Substitutions in a nanobody against a Paenibacillus PucR family regulator

The target is a PucR family transcriptional regulator from Paenibacillus.

Target sequence: MRRLWQRFAQEDKSGELQQTLQAYYEENGEQRRIAERLAIHRNTLRYRLQRIHEATGKDPKHFRDLYTLMTARWLSALGDKENGSSV

Starting nanobody, numbered sequentially along the chain: EVQLVESGGGLVQPGGSLRLSCAASGRTSSIFVIGWFRQAPGQEREFVALIIFVDGETDYSDSAKGRFTISRDNAKNTVYLQMNSLKPEDTGVYFCAARLYRPINKTYWGQGTQVTVSS

Structure prediction before any mutation:
């Protein structure tokens, strides 16, 4: 799971997809609320969700995938200090 | 509001085995994941294994893969870590952690159980 999140974070250099995923999680998938919170059009939200799916193989619209992605983020945050020293 | 209690740690020789238990109580129906983490002196806490409650999907660190097995007993609200082929580098305090569907972004940690692998 850490490698999945690391690859995703590397592809999302602006942080827009990570911000979108966080909003999706916090708003319980309420797309209208998410678009309003992020100040984006719903078409932009659909595009970003598609990009998350393409980058991770996980679809945030499915709660199993959403919680898997949030678990991967959690593990990456805990382990980011160990990455650079691994041999 | 969950409480986690680890048990089963101890002293074991290299090549030996231990089985850790993580007993959960409280709002256990709201748990979506339980994981095992470990911390050696002077090092940061590192991921070992996890189990996703809705489908039983598991994941392992590279160091645990092939040697450790995480499993769950729903009847007892207990998650196990079977550790085989133990090495001195497996020494540390082992913690279980849970995340619930709600509240979001909160991690519940146990107090830990010591595992020492030494000849």
């Amino acid at each position: 799971m850490r490698r999945l999140w690391q690859r995703f974070a590397q592809e999302d250099k602006s942080g827009e997809l990570q911000q979108t995923l966080q909003a999706y999680y916090e708003e319980n998938g309420e797309q209208r609320r998410i678009a309003e919170r992020l100040a984006i059009h719903r078409n932009t939200l659909r595009y970003r969700l598609q990009r998350i799916h393409e980058a991770t193989g996980k679809d945030p619209k499915h709660f199993r995938d959403l919680y898997t992605l949030m678990t991967a983020r959690w593990l990456s945050a805990l382990g980011d200090k160990e990455n650079g020293s691994s041999v | 509001e969950v409480q986690l209690v680890e048990s089963g740690g101890g002293l074991v020789q290299p090549g030996g085995s231990l089985r850790l238990s993580c007993a959960a109580s409280g709002r256990t129906s709201s748990i979506f994941v339980i994981g095992w983490f470990r911390q050696a002196p002077g090092q940061e806490r590192e991921f070992v294994a996890l189990i996703i409650f809705v489908d039983g999907e598991t994941d392992y660190s590279d160091s645990a893969k092939g040697r450790f097995t995480i499993s769950r007993d729903n009847a007892k609200n207990t998650v196990y870590l079977q550790m085989n082929s133990l090495k001195p580098e497996d020494t540390g305090v082992y913690f279980c952690a849970a995340r619930l569907y709600r509240p979001i972004n909160k991690t519940y940690w146990g107090q830990g159980t010591q595992v020492t692998v030494s000849s």

All structures and binding effects here are computed predictions, and experiments might show something different.

Round 1 applies Phe32Asn/Tyr101His to the starting nanobody and comes out about level in the prediction. Asn32 in CDR1 still lies against target Tyr67 and adds a hydrogen bond to target Tyr25. His101 in CDR3 loses the tyrosine's contact with target Phe63 but hydrogen bonds to Tyr67 and, through its backbone, to Tyr25. Polar contacts may be making up for lost aromatic surface. The starting sequence remains the working design.

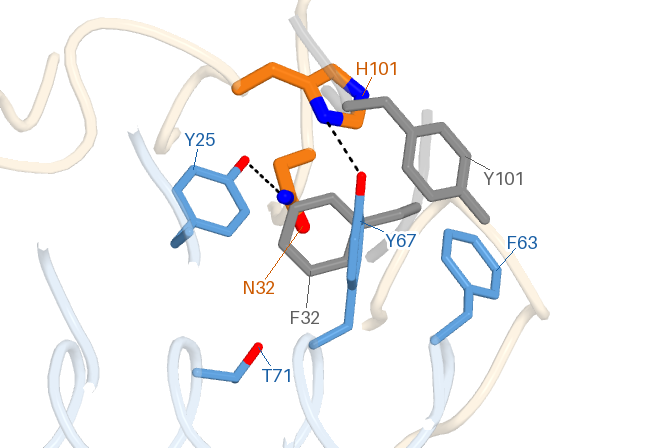
Phe32Asn/Tyr101His, with old side chains in gray, new ones in orange, and target Tyr25, Phe63, Tyr67 and Thr71 in blue. Only one of the repeated predictions is pictured each time, with dashes for its possible hydrogen bonds; a bond that most other predictions lack is treated as absent in the text.

Round 2 tests Phe32Asn alone, and predicted affinity decreases. The variant has no reliable modelled pose. With nothing else changed, a small amide is probably a poor replacement for the ring against target Tyr67.

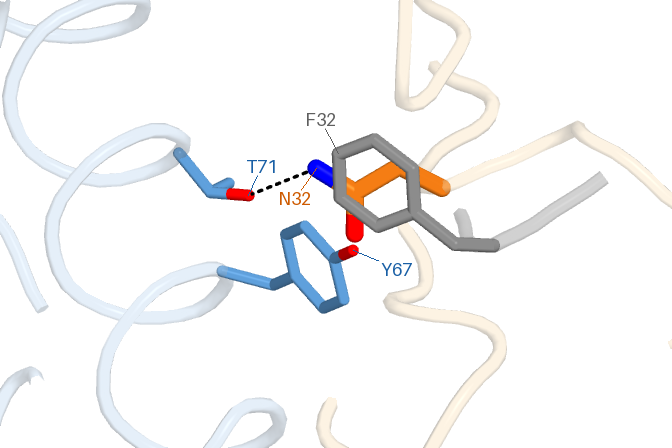
Phe32Asn beside target Tyr67 and Thr71.

In round 3, Phe32Tyr/Asn105Asp is predicted to bind more tightly and becomes the working design. Tyr32 keeps a ring on target Tyr67 and also reaches Met70. In CDR3, Asn105 only grazes target Gln22, Tyr25 and Glu26, whereas the negatively charged Asp105 forms a salt bridge with target Arg73. Either substitution, or both, could account for the gain.

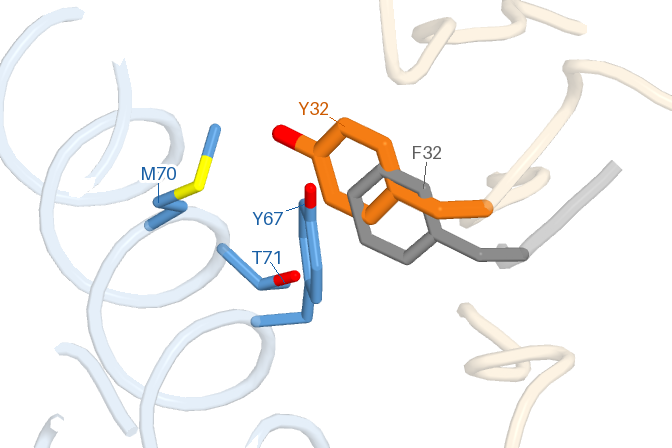
Phe32Tyr with target Tyr67, Met70 and Thr71.

Round 4, Tyr32Val/Ile52Gly, comes out far behind in the prediction. Val32 touches target Tyr67 but no longer Met70, and glycine in CDR2 gives up the packing of Ile52 against target Thr71. Both substitutions remove nonpolar surface from the same target helix, a likely cause of the loss.

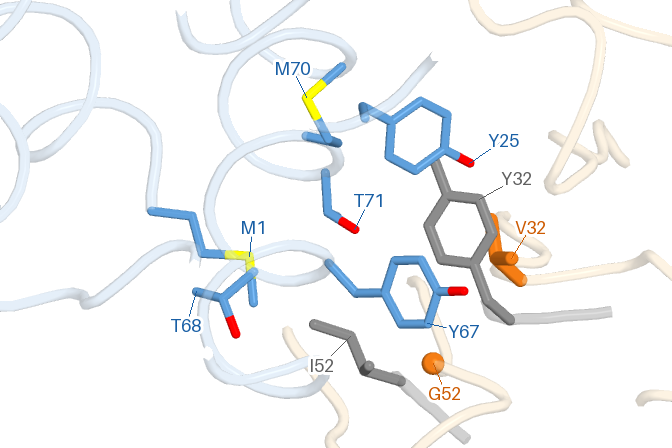
Tyr32Val/Ile52Gly near target Tyr67, Thr68, Met70 and Thr71.

Val54Tyr/Arg99Phe underperforms in silico in round 5. CDR2 position 54 shifts from target Arg64 to Phe63, while CDR3 position 99 keeps target Trp74 and adds Met70. The binder's Asp55 loses its packing against target Arg64, and its Glu57 loses a hydrogen bond to target Thr68. Making room for the larger rings may disturb CDR2.

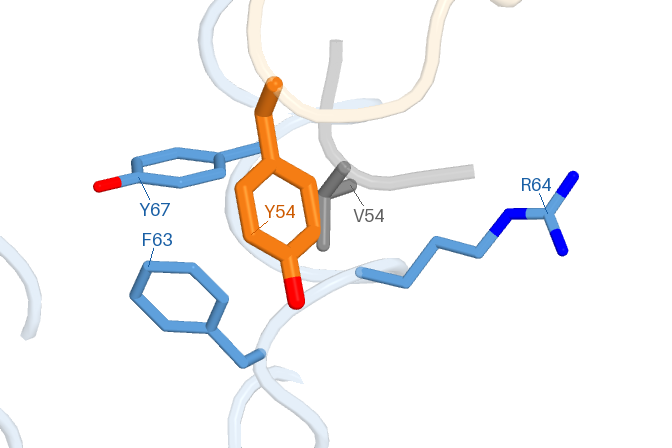
Val54Tyr with target Phe63, Arg64 and Tyr67.

Round 6 tries Tyr101Val, which leaves predicted affinity about unchanged and is not adopted. Valine rests against target Tyr67 as tyrosine does, suggesting that this contact does not need a ring.

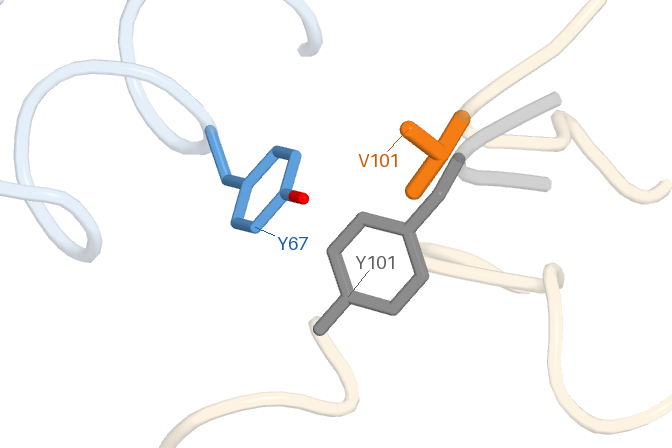
Tyr101Val beside target Tyr67.

With Arg99Leu in round 7, predicted affinity increases, and the substitution joins the working design. Both side chains lie against target Trp74, but leucine offers the indole a compact nonpolar surface without a charge, which plausibly suits it better. The binder's Tyr32 also gains hydrogen bonds to target Thr71 and the backbone of target Tyr67.

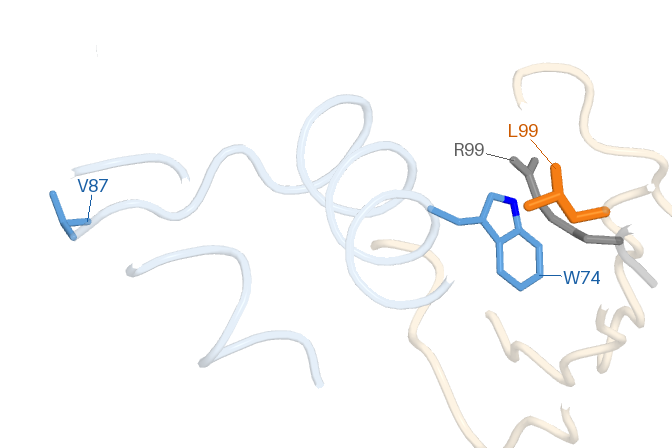
Arg99Leu with target Trp74 and Val87.

Round 8, Asp55Trp/Tyr101Arg, ties roughly with the working design in the prediction and is set aside. Trp55 spreads across target Phe63, Arg64 and Tyr67 at the cost of the aspartate's salt bridge to Arg64. Arg101 keeps a backbone hydrogen bond to target Tyr25 but leaves Tyr67. The gains and losses may cancel.

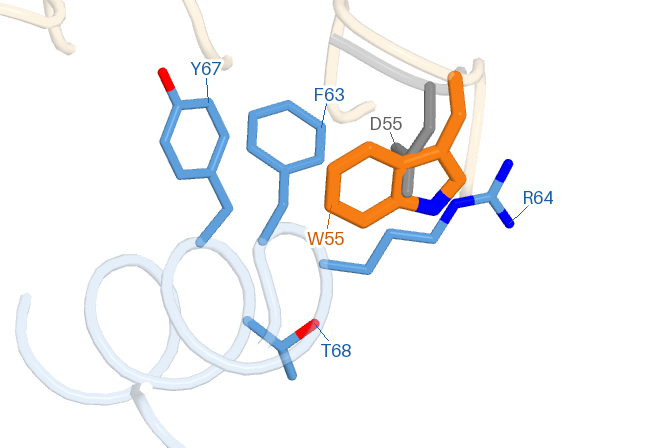
Asp55Trp among target Phe63, Arg64, Tyr67 and Thr68.

In round 9, Asp59Ile/Ala98Ser is predicted to bind more weakly. Local contacts do not explain this, since CDR2 position 59 still meets target Met1 and CDR3 position 98 still only brushes target Trp74. The cost may be indirect, as binder Ile52, Asp55 and Glu57 lose contacts with target Thr71, Arg64 and Thr68, respectively.

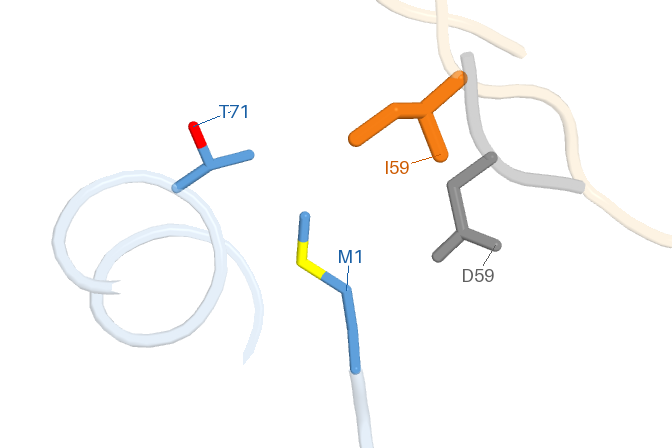
Asp59Ile with target Met1 and Thr71.

Round 10 introduces Thr107Ile, and predicted affinity decreases sharply. Thr107 in CDR3 both lies against target Trp74 and hydrogen bonds to it. The variant cannot be placed on the target with confidence, but isoleucine lacks the hydroxyl and adds bulk, and either difference could matter.

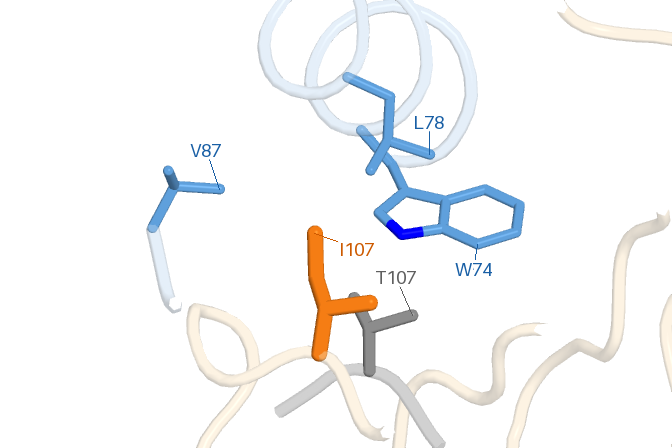
Thr107Ile near target Trp74, Leu78 and Val87.

Leu50Arg, in round 11, underperforms badly in silico. Leu50 in CDR2 sits against target Thr71 and Leu75, and no dependable pose emerges with arginine. A long, charged side chain is probably hard to bury on this largely nonpolar patch.

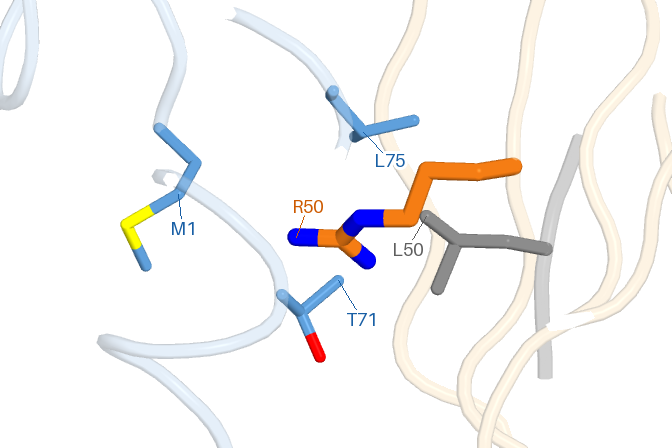
Leu50Arg with target Met1, Thr71 and Leu75.

Round 12 makes Leu99Phe, which is predicted to bind much more weakly. Phenylalanine still contacts target Trp74, but hydrogen bonds disappear between binder Tyr32 and target Thr71 and between binder Glu57 and target Thr68. The rigid ring may alter how the nanobody sits, so being hydrophobic seems insufficient at position 99.

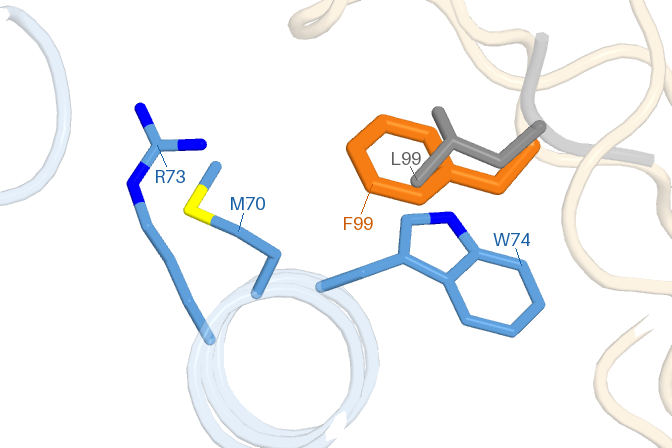
Leu99Phe beside target Met70, Arg73 and Trp74.

In round 13, Leu99Trp/Asp105Ser falls far behind in the prediction. Its bound arrangement is uncertain. Tryptophan may crowd target Trp74 where leucine fits, and serine cannot supply the salt bridge from Asp105 to target Arg73. The two effects cannot be separated here.

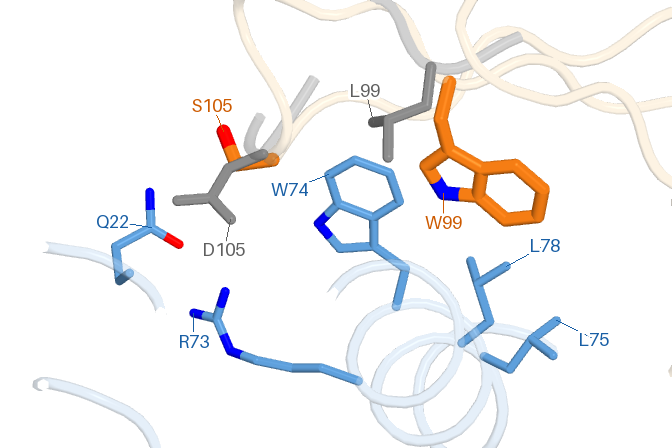
Leu99Trp/Asp105Ser with target Gln22, Arg73, Trp74, Leu75 and Leu78.

Round 14 pairs Gly35Asn/Leu99Ile, with a large decrease in predicted affinity. In the working design, Gly35 of CDR1 lies at the edge of target Trp74 and Leu99 rests against it. The variant yields no trustworthy pose, but a new side chain at 35 or branching closer to the backbone at 99 could spoil the fit around the indole.

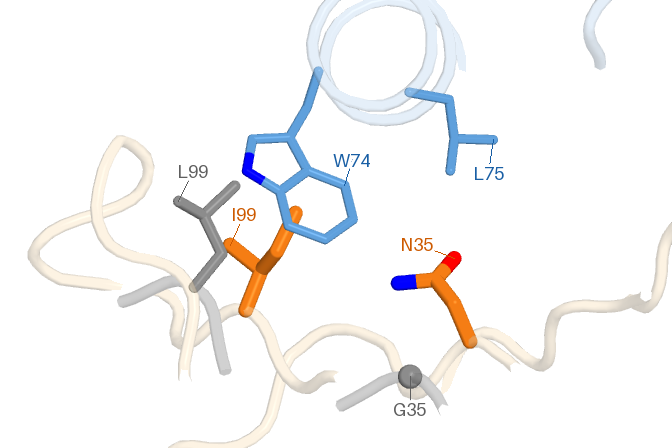
Gly35Asn/Leu99Ile near target Trp74 and Leu75.

Leu50Asn is predicted to bind far more weakly in round 15. Asn50 retains target Leu75 but loses Thr71. The binder's Ile52 also leaves Thr71, and its framework Phe37 leaves target Trp74. Taken with the arginine result, this suggests that position 50 needs a nonpolar side chain.

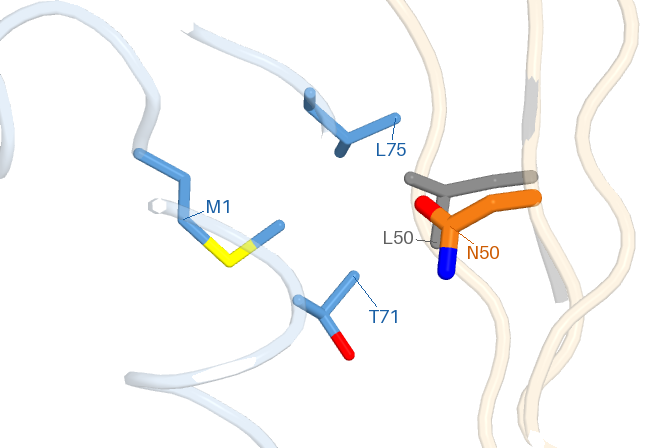
Leu50Asn with target Met1, Thr71 and Leu75.

Round 16, Ile52Leu/Leu99Asp, underperforms by a wide margin in silico. Leu52 still meets target Thr71 and Asp99 still meets target Trp74, while binder Tyr32 loses its hydrogen bonds. Burying a carboxylate against the indole is a likely penalty, although the changed shape at 52 may contribute.

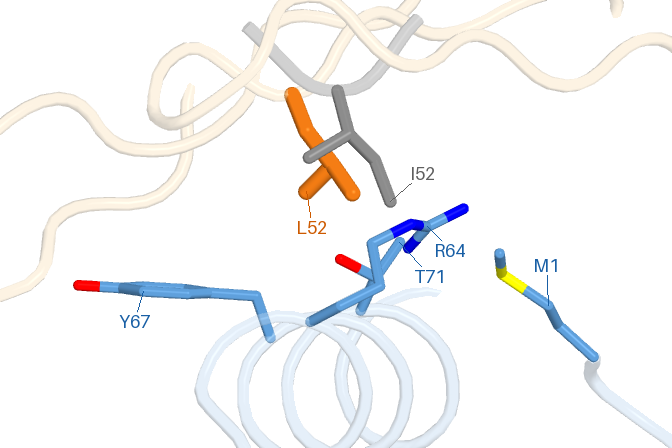
Ile52Leu among target Met1, Arg64, Tyr67 and Thr71.

With Tyr101Phe/Asp105Phe in round 17, predicted affinity decreases steeply. Phe101 preserves the tyrosine's contacts with target Tyr25 and Tyr67. Phe105 lies against target Met70, Arg73 and Trp74 and removes a like charge near target Glu26, but it forfeits the Arg73 salt bridge and a hydrogen bond to target Gln22. Binder Tyr32 again loses its hydrogen bonds. Removing the aspartate is the likelier cause, though it is not tested alone.

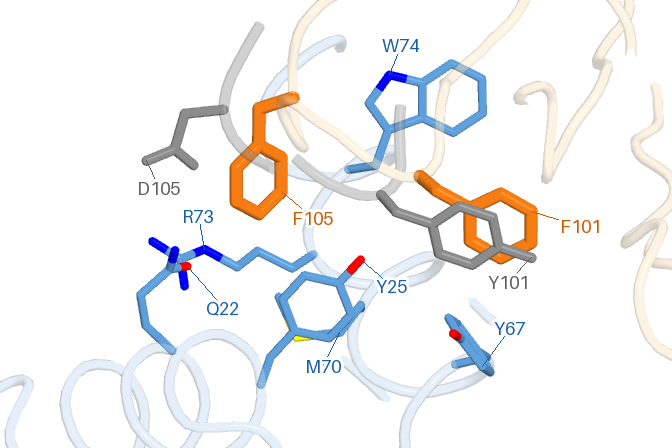
Tyr101Phe/Asp105Phe with target Gln22, Tyr25, Tyr67, Met70, Arg73 and Trp74.

Round 18 returns to Tyr101Val, which now comes out ahead in the prediction and enters the working design. Val101 keeps the backbone hydrogen bond to target Tyr25 and drops the Tyr67 contact, while binder Ile104 gains packing against target Gln22. Binder Tyr32 loses its hydrogen bonds here too, so they appear dispensable. The contacts do not clearly explain the gain. The same substitution was neutral before Leu99 was present, so its value seems to depend on the rest of the loop.

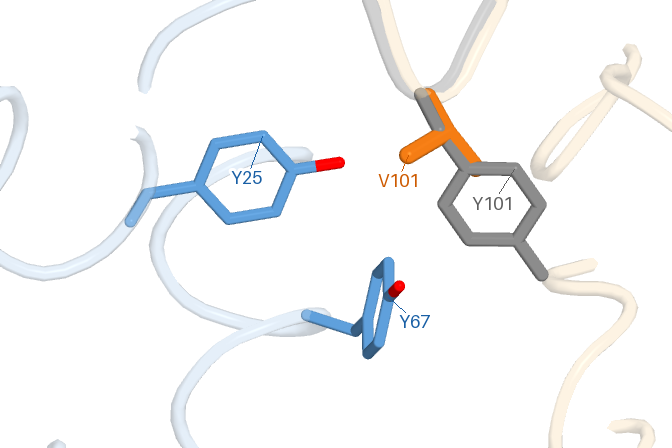
Tyr101Val with target Tyr25 and Tyr67.

In round 19, Val54Asn/Ile104Thr is predicted to bind much more weakly. Asn54 puts a polar amide against target Phe63 and Tyr67, where valine sat. Thr104 in CDR3 stays on target Tyr25, but trades packing against target Gln22 and Glu26 for a hydrogen bond to Gln22 and contact with Met70. One or both sites probably favor a nonpolar side chain.

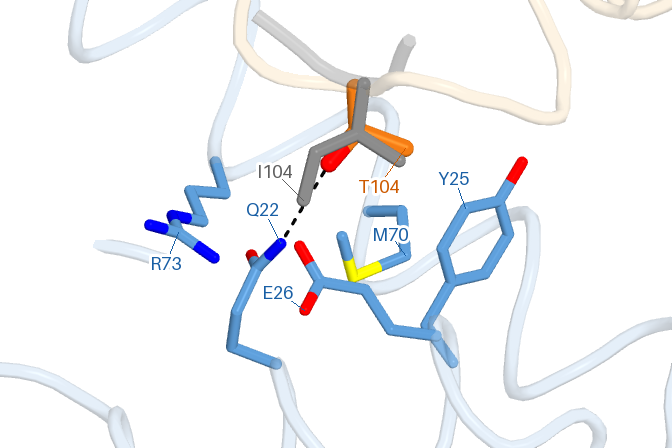
Ile104Thr near target Gln22, Tyr25, Glu26, Met70 and Arg73.

The best design overall carries Phe32Tyr/Arg99Leu/Tyr101Val/Asn105Asp. It far outperforms the starting nanobody in silico, and its interface is modelled with confidence.

Final sequence: EVQLVESGGGLVQPGGSLRLSCAASGRTSSIYVIGWFRQAPGQEREFVALIIFVDGETDYSDSAKGRFTISRDNAKNTVYLQMNSLKPEDTGVYFCAALLVRPIDKTYWGQGTQVTVSS

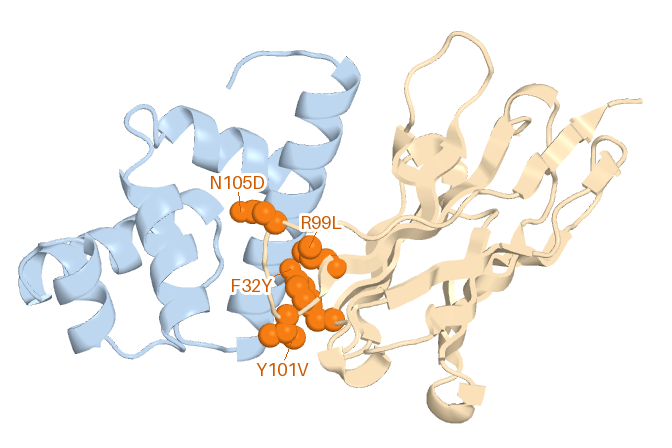
The whole final complex, with the target in pale blue, the binder in pale orange and the side chains that differ from the start as orange spheres.

The predictions favor a binder that fits closely around target Trp74, using Val33, Phe37, Ala97, Leu99 and Thr107. Leucine does best of the residues tried at 99, and the small, hydrogen-bonding threonine is strongly preferred to isoleucine at 107. Along the same target helix, binder Leu50 and Ile52 supply aliphatic surface at Thr71, while framework Phe47 and Trp109 cover target Leu75 and Leu78. Target Tyr67 and Phe63 appear to suit an aromatic residue at binder position 32 and a small nonpolar one at 54.

Around this core, the favored design pairs Asp105 with target Arg73, Asp55 with target Arg64 and Arg45 with target Glu82, and lays Ile104 across target Gln22, Tyr25 and Glu26. Binder position 101 bonds through its backbone and needs no ring. The predictions argue most directly against polar or charged residues at 50, phenylalanine at 99, isoleucine at 107 and asparagine alone at 32. With less certainty, because the substitutions came in pairs, they also discourage tryptophan, isoleucine or aspartate at 99, added bulk at 35, glycine at 52, polar residues at 54 and 104, and loss of the acid at 105.